Antibody Fv mutants against ribosomal protein bS20

The target is small ribosomal subunit protein bS20 from Bacillota: MANIKSQKKRILTNAKSNDINTARRTRVKNLTKEFMTFIEAKDIAGAEAKLPELVSELMSSDIMHKKSSSRKIAYASRLLDELKKQA

The starting antibody Fv is: VH: EVQLVESGGGLVQPGGSLRLSCAASGFTSKYPVIHWVRQAPGKGLEWVAYIRYLLGSASYADSVKGRFTISADTSKNTAYLQMNSLRAEDTAVYYCARDDRDPGLQITGDFAEGIQYWGQGTLVTVSS VL: DIQMTQSPSSLSASVGDRVTITCRASQSIDYYLAWYQQKPGKAPKLLIYSVDDLYSGVPSRFSGSRSGTDFTLTISSLQPEDFATYYCQQSYTLTWTFGQGTKVEIK

Backbone model:
Amino acid sequence: MANIKSQKKRILTNAKSNDINTARRTRVKNLTKEFMTFIEAKDIAGAEAKLPELVSELMSSDIMHKKSSSRKIAYASRLLDELKKQA
Amino acid sequence: EVQLVESGGGLVQPGGSLRLSCAASGFTSKYPVIHWVRQAPGKGLEWVAYIRYLLGSASYADSVKGRFTISADTSKNTAYLQMNSLRAEDTAVYYCARDDRDPGLQITGDFAEGIQYWGQGTLVTVSS
Amino acid sequence: DIQMTQSPSSLSASVGDRVTITCRASQSIDYYLAWYQQKPGKAPKLLIYSVDDLYSGVPSRFSGSRSGTDFTLTISSLQPEDFATYYCQQSYTLTWTFGQGTKVEIK
Repeated sequence: MANIKSQKKRILTNAKSNDINTARRTRVKNLTKEFMTFIEAKDIAGAEAKLPELVSELMSSDIMHKKSSSRKIAYASRLLDELKKQA
Repeated sequence: EVQLVESGGGLVQPGGSLRLSCAASGFTSKYPVIHWVRQAPGKGLEWVAYIRYLLGSASYADSVKGRFTISADTSKNTAYLQMNSLRAEDTAVYYCARDDRDPGLQITGDFAEGIQYWGQGTLVTVSS
Repeated sequence: DIQMTQSPSSLSASVGDRVTITCRASQSIDYYLAWYQQKPGKAPKLLIYSVDDLYSGVPSRFSGSRSGTDFTLTISSLQPEDFATYYCQQSYTLTWTFGQGTKVEIK
């Protein structure tokens, strides 16, 4: 029979992990929205300033698949590159 | 249900101009990326250009920069390829192709760049 | 521009054979690699995107893999409808490029 202490530790650890993951998803969502707001407004300087924050969070996120994070970074970078070429 | 139809191909002399059209029907997405891909007779595929509807931004292969212009009229669901200063090496079947999975202003889910929908092609022949 | 070099240019195979096609990128392209199938007189069809993601409706005998800048399309058991020309394509940069193609013929 599993130790009651061991079961309680796992439950508390799982709850803490879920809270951390939720905060990280929210930060990615907020950074994405901020970046896309600059892109929509065609504000190259604003998007350039925001992109490193978004990239850093996507690359460091344990809750996102590496391939999915890489594709989101590439998409964001591509939109900015396209705006710069229009200018 | 969904359909891409190219038109405007034909025979043209070197140095001439031609405008290709790509009419889309049955699609519900707002922000496709429209590509032109060409294939010379008996040869492989060559990417020519794209236009991203989200930004109205375009990208071109080096072989066509300065001669070709891709554009879109969203009210007509139609993209265009204006081809100027045509050369013999521009002779090809020109495919209109559509990437319908651009996430737009929301970077959610699993974004992937691939071209899901293709027209049947229109032949451009550049010959004296 | 990123060059995509396919090998072999053509191959002959029998129904039921395992077929592999290789595509090499001239630089790192991460996961921005797609595979297309084209039959004579027809437009290309998307098979695989992002190296190994099967497009909707594509049979599971098709698979993709990557080792560094080398990418492989595998058909685990060749079917009569798989005799076609296959192209890889990178979308890492703003200027997209296709490989030269690999023709798969019936033996």

The site is almost entirely helical. Residues are numbered sequentially along each chain; those marked HC or LC belong to the antibody's heavy or light chain, and unmarked ones are the target's. At the outset, CDR-H2 rests against Leu79 and Leu83, with HC Arg52 forming a salt bridge to Glu82. CDR-H3 reaches Met36 and Tyr75 and pairs acidic side chains with Arg71 and Arg78, while the light chain covers Lys67, Ser70 and Ala74. All structures and outcomes here come from structure prediction, and no binding was measured. Each mutant is built on the running best and compared with it.

HC Leu55Phe is expected to be a weaker binder than the starting design. The ring keeps the packing on Leu79 and Leu83 and adds Ile39 and Glu82, but the backbone hydrogen bond to Gln86 goes, as does the bond from HC Ser57 to Glu82. The extra bulk probably disturbs the loop's polar contacts.

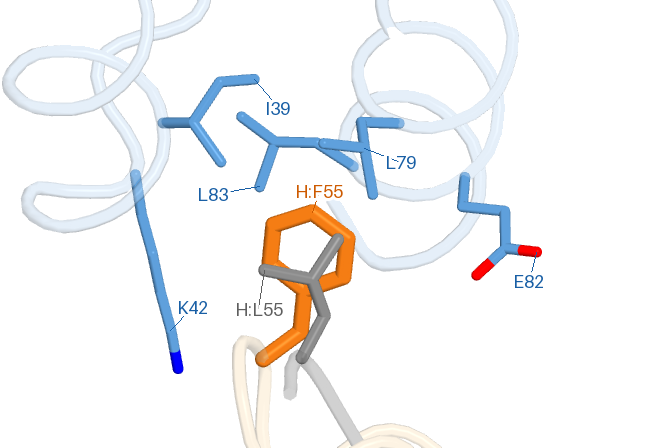
HC Leu55Phe near Ile39, Leu79 and Leu83, with the old side chain gray, the new one orange and target residues blue. Only one of the repeated predictions is pictured each time, with dashes for its possible hydrogen bonds; the discussion ignores those that don't recur across predictions.

Combining HC Arg52Leu, HC Ser57Asp, HC Glu113Gln and LC Tyr49Trp gives what is expected to be a much weaker binder. The Fv can no longer be placed reliably. The mutations remove the charges that paired with Glu82 and Arg78 and put an acid where serine bonded to Glu82, any of which could contribute.

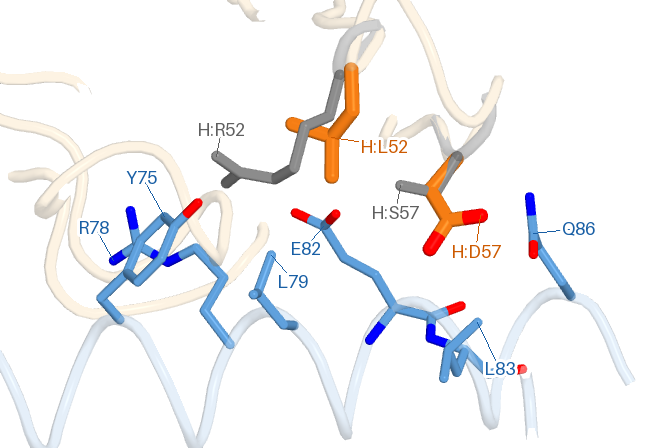
HC Arg52Leu and HC Ser57Asp, laid onto the earlier pose, near Arg78, Leu79 and Glu82.

With HC Arg52Met and HC Gly109Asp, we again expect a much weaker binder, and the pose is uncertain. Methionine is long like arginine but cannot form the salt bridge to Glu82. That shared loss points to HC Arg52, although replacing the flexible glycine near Lys72 could also strain CDR-H3.

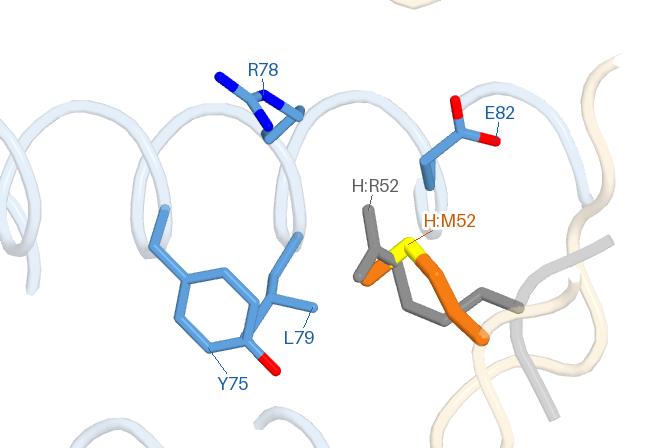
HC Arg52Met near Tyr75, Leu79 and Glu82.

HC Leu54Arg is expected to bind about as well as the running best. It exchanges packing on Leu79 for a salt bridge to Glu40, apparently an even trade.

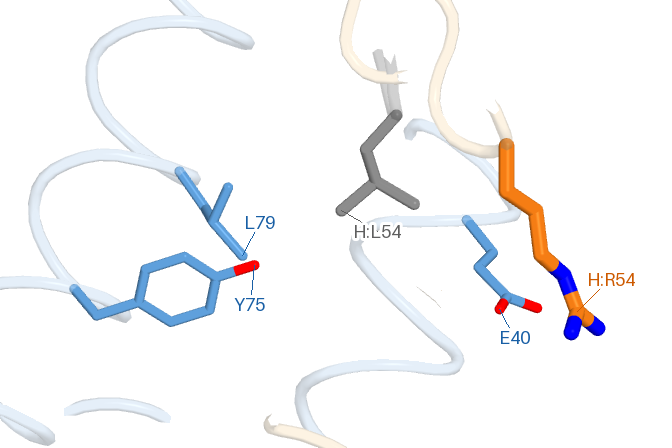
HC Leu54Arg near Glu40 and Leu79.

For HC Leu105Ile, predicted binding is essentially unchanged. Leucine lay against Met36 and isoleucine makes no lasting contact, so this interaction seems dispensable. The starting design remains the running best.

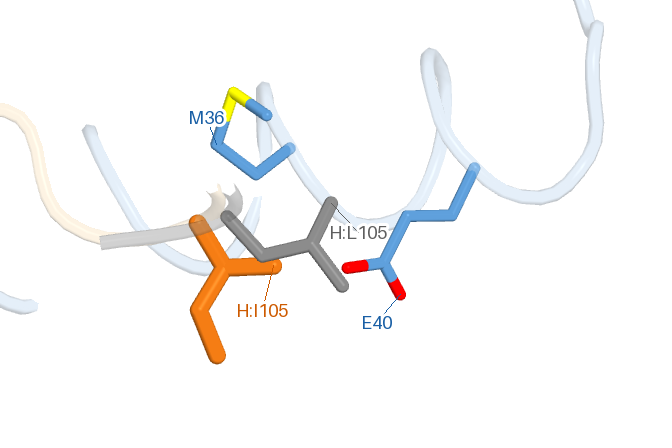
HC Leu105Ile near Met36 and Glu40.

LC Tyr32Leu is expected to be a stronger binder and becomes the running best. Tyrosine hydrogen-bonded to Ser70 and packed on Arg71 and Ala74, whereas leucine only grazes Arg71, Ala74 and Arg78. Those local losses do not explain the gain. Perhaps the smaller side chain lets the Fv settle differently, since HC Ile107 now reaches Lys29.

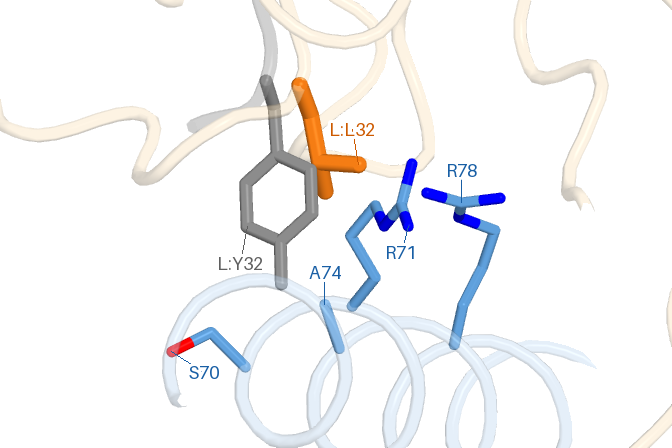
LC Tyr32Leu near Ser70, Arg71 and Ala74.

HC Gly104Ile together with HC Gln106Ile yields an expected stronger binder, and both are carried forward. HC Ile104 packs on Met36, replacing glycine's backbone hydrogen bond to Tyr75. Where glutamine had no steady partner, HC Ile106 lies against Tyr75 and bonds to Arg71 through its backbone. HC Leu54 also gains Met36 and Ile39. Covering this nonpolar surface plausibly accounts for the improvement, though the two mutations cannot be separated.

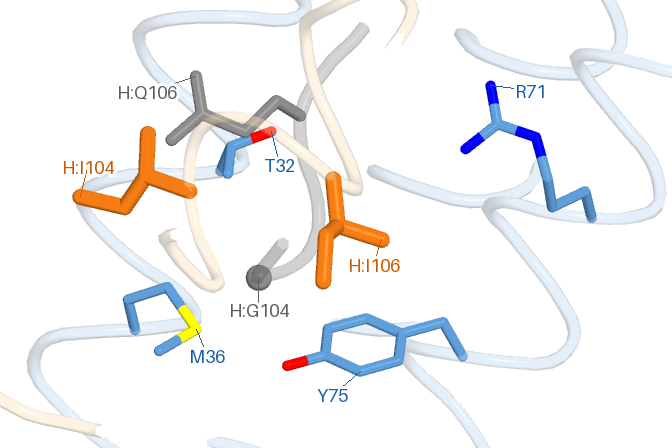
HC Gly104Ile and HC Gln106Ile near Met36, Arg71 and Tyr75, with the old binder laid onto the new pose.

The mutant carrying HC Tyr31Pro, HC Leu54Val, HC Ile107Leu and HC Asp110Val is expected to be a weaker binder. HC Leu107 spreads across Thr32, Met36, Lys72, Tyr75 and Ala76, but the other new side chains make no steady contact. Proline gives up Glu40, and valine at HC 54 seems too short to reach Met36, Ile39 and Leu79.

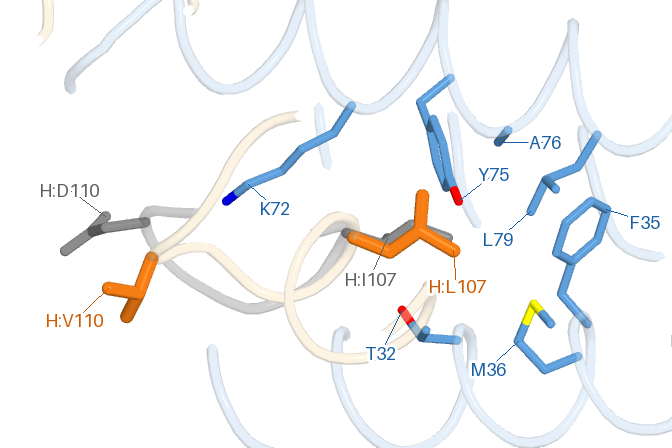
HC Ile107Leu and HC Asp110Val, with Thr32, Met36, Lys72 and Tyr75.

Pairing HC Leu55Glu with HC Asp110Glu should make a much weaker binder. The pose shifts, HC 55 loses Leu83 and its backbone bonds to Lys42 and Gln86, and HC Tyr50 lets go of Glu82. HC Asp110 had only brushed Arg71, so the likelier cause is a carboxylate placed beside Glu82 on otherwise nonpolar surface.

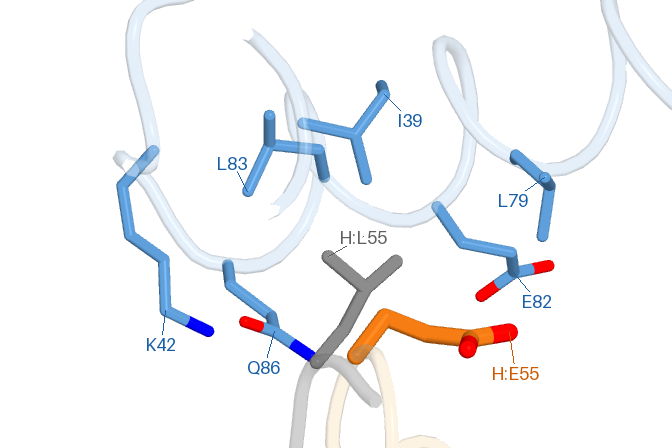
HC Leu55Glu near Lys42, Glu82, Leu83 and Gln86.

From HC Leu54Phe, HC Ile107Leu, LC Tyr31Asn and LC Asp52Thr, the expectation is a weaker binder. Phenylalanine keeps Met36 and Ile39 but trades Leu79 for Glu40, and HC Leu107 again gains neighbors while leaving the target's Leu54. The light chain loses both tyrosine packing and a salt bridge at Lys67, which may be part of the cost.

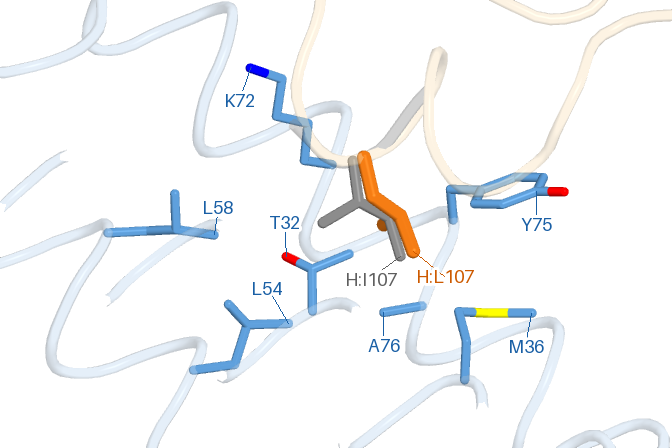
HC Ile107Leu near Thr32, Met36, Leu54 and Tyr75.

HC Tyr31Ser with HC Tyr50Phe is predicted to be a comparable binder and is not kept. Serine no longer reaches Glu40, and phenylalanine packs on Glu82 without the hydrogen bond. Neither lost contact looks essential, though a new bond from HC Arg52 to Tyr75 may compensate.

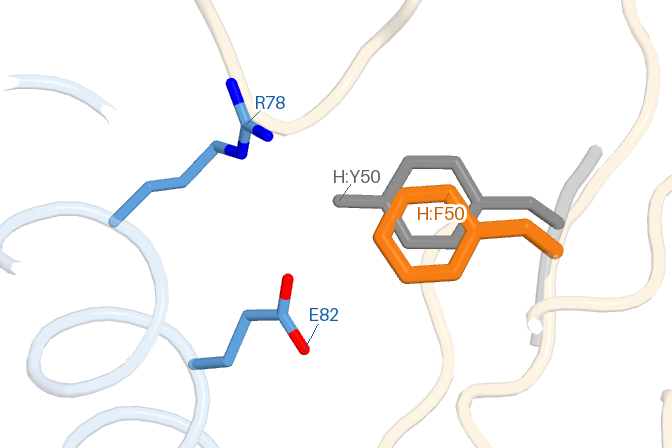
HC Tyr50Phe near Arg78 and Glu82.

The combination of HC Pro103Phe and LC Leu94Thr is expected to be a much weaker binder. Phenylalanine holds Met36 but loses Tyr75, and HC Ile107 comes away from Tyr75 and the target's Leu54. Threonine keeps Glu82 while giving up Arg78 and Lys85. Proline's rigid ring may help shape CDR-H3, but this pair does not isolate it.

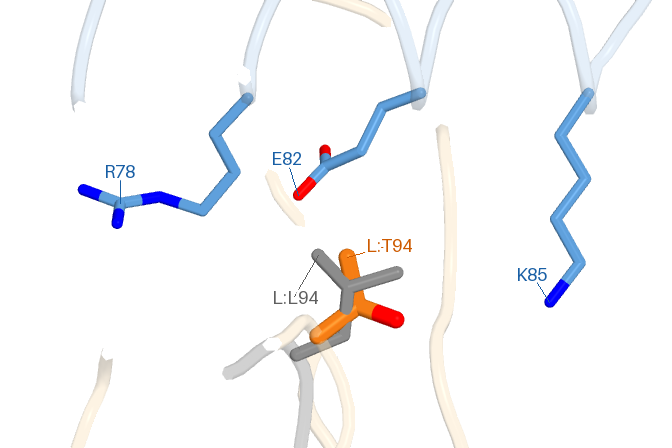
LC Leu94Thr near Arg78, Glu82 and Lys85.

Together, HC Ile104Glu, HC Ile106Ala, LC Leu32Gln and LC Leu94Gly leave expected binding about level. Glutamate only skims Met36, glutamine stays peripheral and glycine sheds most of leucine's packing. Alanine still meets Tyr75, without the bond to Arg71. Renewed CDR-H2 packing on Leu79, Glu82 and Gln86 may offset the losses.

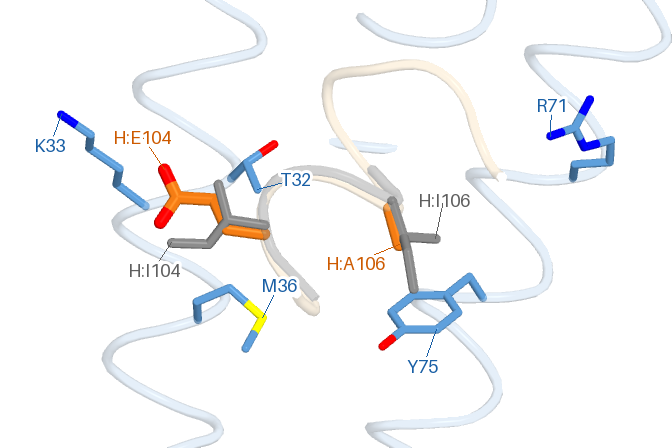
HC Ile104Glu and HC Ile106Ala near Thr32, Met36, Arg71 and Tyr75.

LC Tyr92Phe should be neither a stronger nor a weaker binder. Both rings make only glancing contact with Arg78, so the hydroxyl appears to add little.

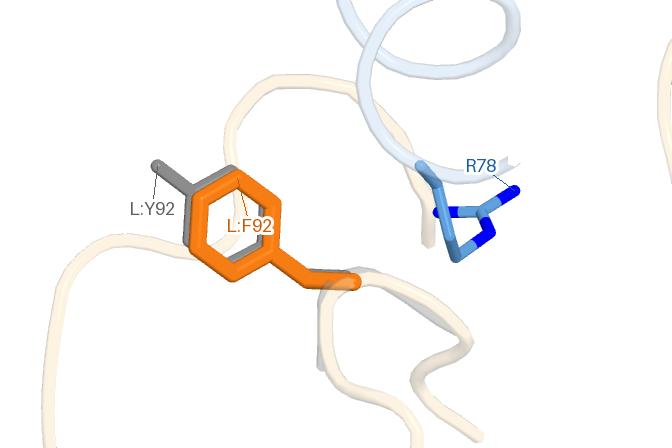
LC Tyr92Phe beside Arg78.

LC Tyr92Asn is likewise expected to match the running best. Asparagine brushes Arg78 much as tyrosine did, suggesting that the ring itself is unnecessary.

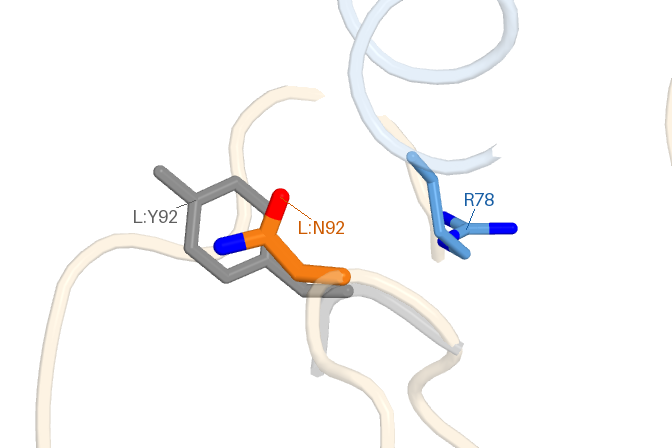
LC Tyr92Asn beside Arg78.

When HC Ile104Glu, HC Ile106Ala and LC Leu32Gln are joined by LC Thr95Leu, the prediction is again a similar binder. Glutamate packs on Met36, presumably through its methylenes, alanine retains Tyr75, and HC Asp110 regains its salt bridge to Arg71. LC 95 stays clear of the target. None of these level mutants is carried forward.

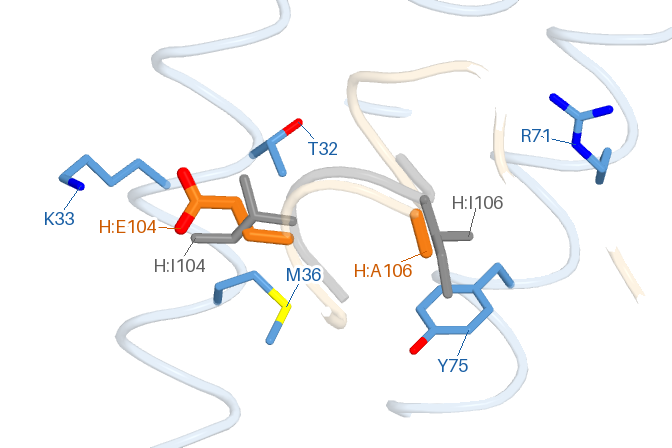
HC Ile104Glu and HC Ile106Ala with Lys33, Met36, Arg71 and Tyr75.

HC Ser57Asn, HC Arg101Val, HC Leu105Ile and LC Leu94Gly together are expected to give a stronger binder, which becomes the running best. Asparagine preserves the hydrogen bond to Glu82 and extends to Gln86, while glycine gives up most of the packing along Arg78, Glu82 and Lys85. HC 101 and HC 105 have no steady target contact but may influence the loop's shape, as HC Ile104 now reaches Thr32. No single mutation can be credited.

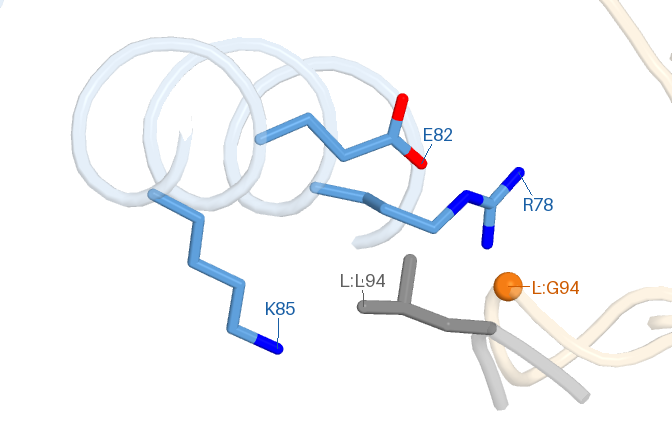
LC Leu94Gly near Arg78, Glu82 and Lys85.

HC Ile106Leu is expected to be a much weaker binder and is not kept. Leucine retains the Tyr75 packing and the backbone bond to Arg71, although HC Ile104 slips off Thr32. The contacts do not explain so large a drop, particularly as alanine was tolerated here in other backgrounds.

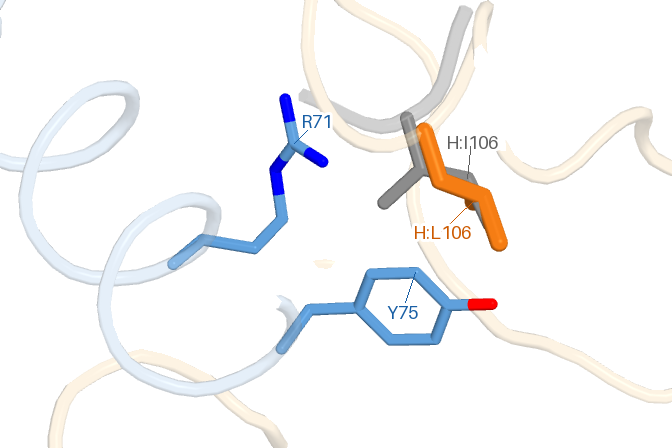
HC Ile106Leu near Arg71 and Tyr75.

The best design overall carries LC Tyr32Leu, LC Leu94Gly, HC Ser57Asn, HC Arg101Val, HC Gly104Ile, HC Leu105Ile and HC Gln106Ile. Its interface is confidently modelled, and it is expected to be a much stronger binder than the start: VH: EVQLVESGGGLVQPGGSLRLSCAASGFTSKYPVIHWVRQAPGKGLEWVAYIRYLLGNASYADSVKGRFTISADTSKNTAYLQMNSLRAEDTAVYYCARDDVDPIIIITGDFAEGIQYWGQGTLVTVSS VL: DIQMTQSPSSLSASVGDRVTITCRASQSIDYLLAWYQQKPGKAPKLLIYSVDDLYSGVPSRFSGSRSGTDFTLTISSLQPEDFATYYCQQSYTGTWTFGQGTKVEIK

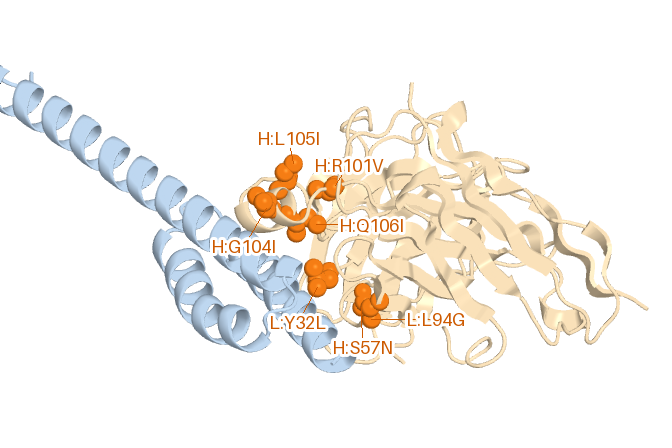
The final complex, with the target pale blue, the binder pale orange and side chains that differ from the start as orange spheres.

The predictions favor a binder that covers the surface formed by Thr32, Met36, Ile39, Tyr75, Leu79 and Leu83 with mostly aliphatic side chains: leucines at HC 54 and 55, proline at HC 103 and isoleucines at HC 104, 106 and 107. Around that patch they favor matching polar groups, with HC Arg52 and HC Asn57 at Glu82, HC Glu113 at Arg78, and LC Asp52 and LC Asp53 at Lys67. Leucine is preferred to tyrosine at LC 32, while the side chains at HC 105 and LC 92 appear to matter little.

The clearest things to avoid are phenylalanine at HC 55 and leucine at HC 106, each unfavorable on its own. Mutants that remove HC Arg52, replace HC Pro103, put leucine at HC 107, loosen the hold on Lys67 or bring an acid beside Glu82 also fare poorly in the predictions, though these changes appear only in combinations.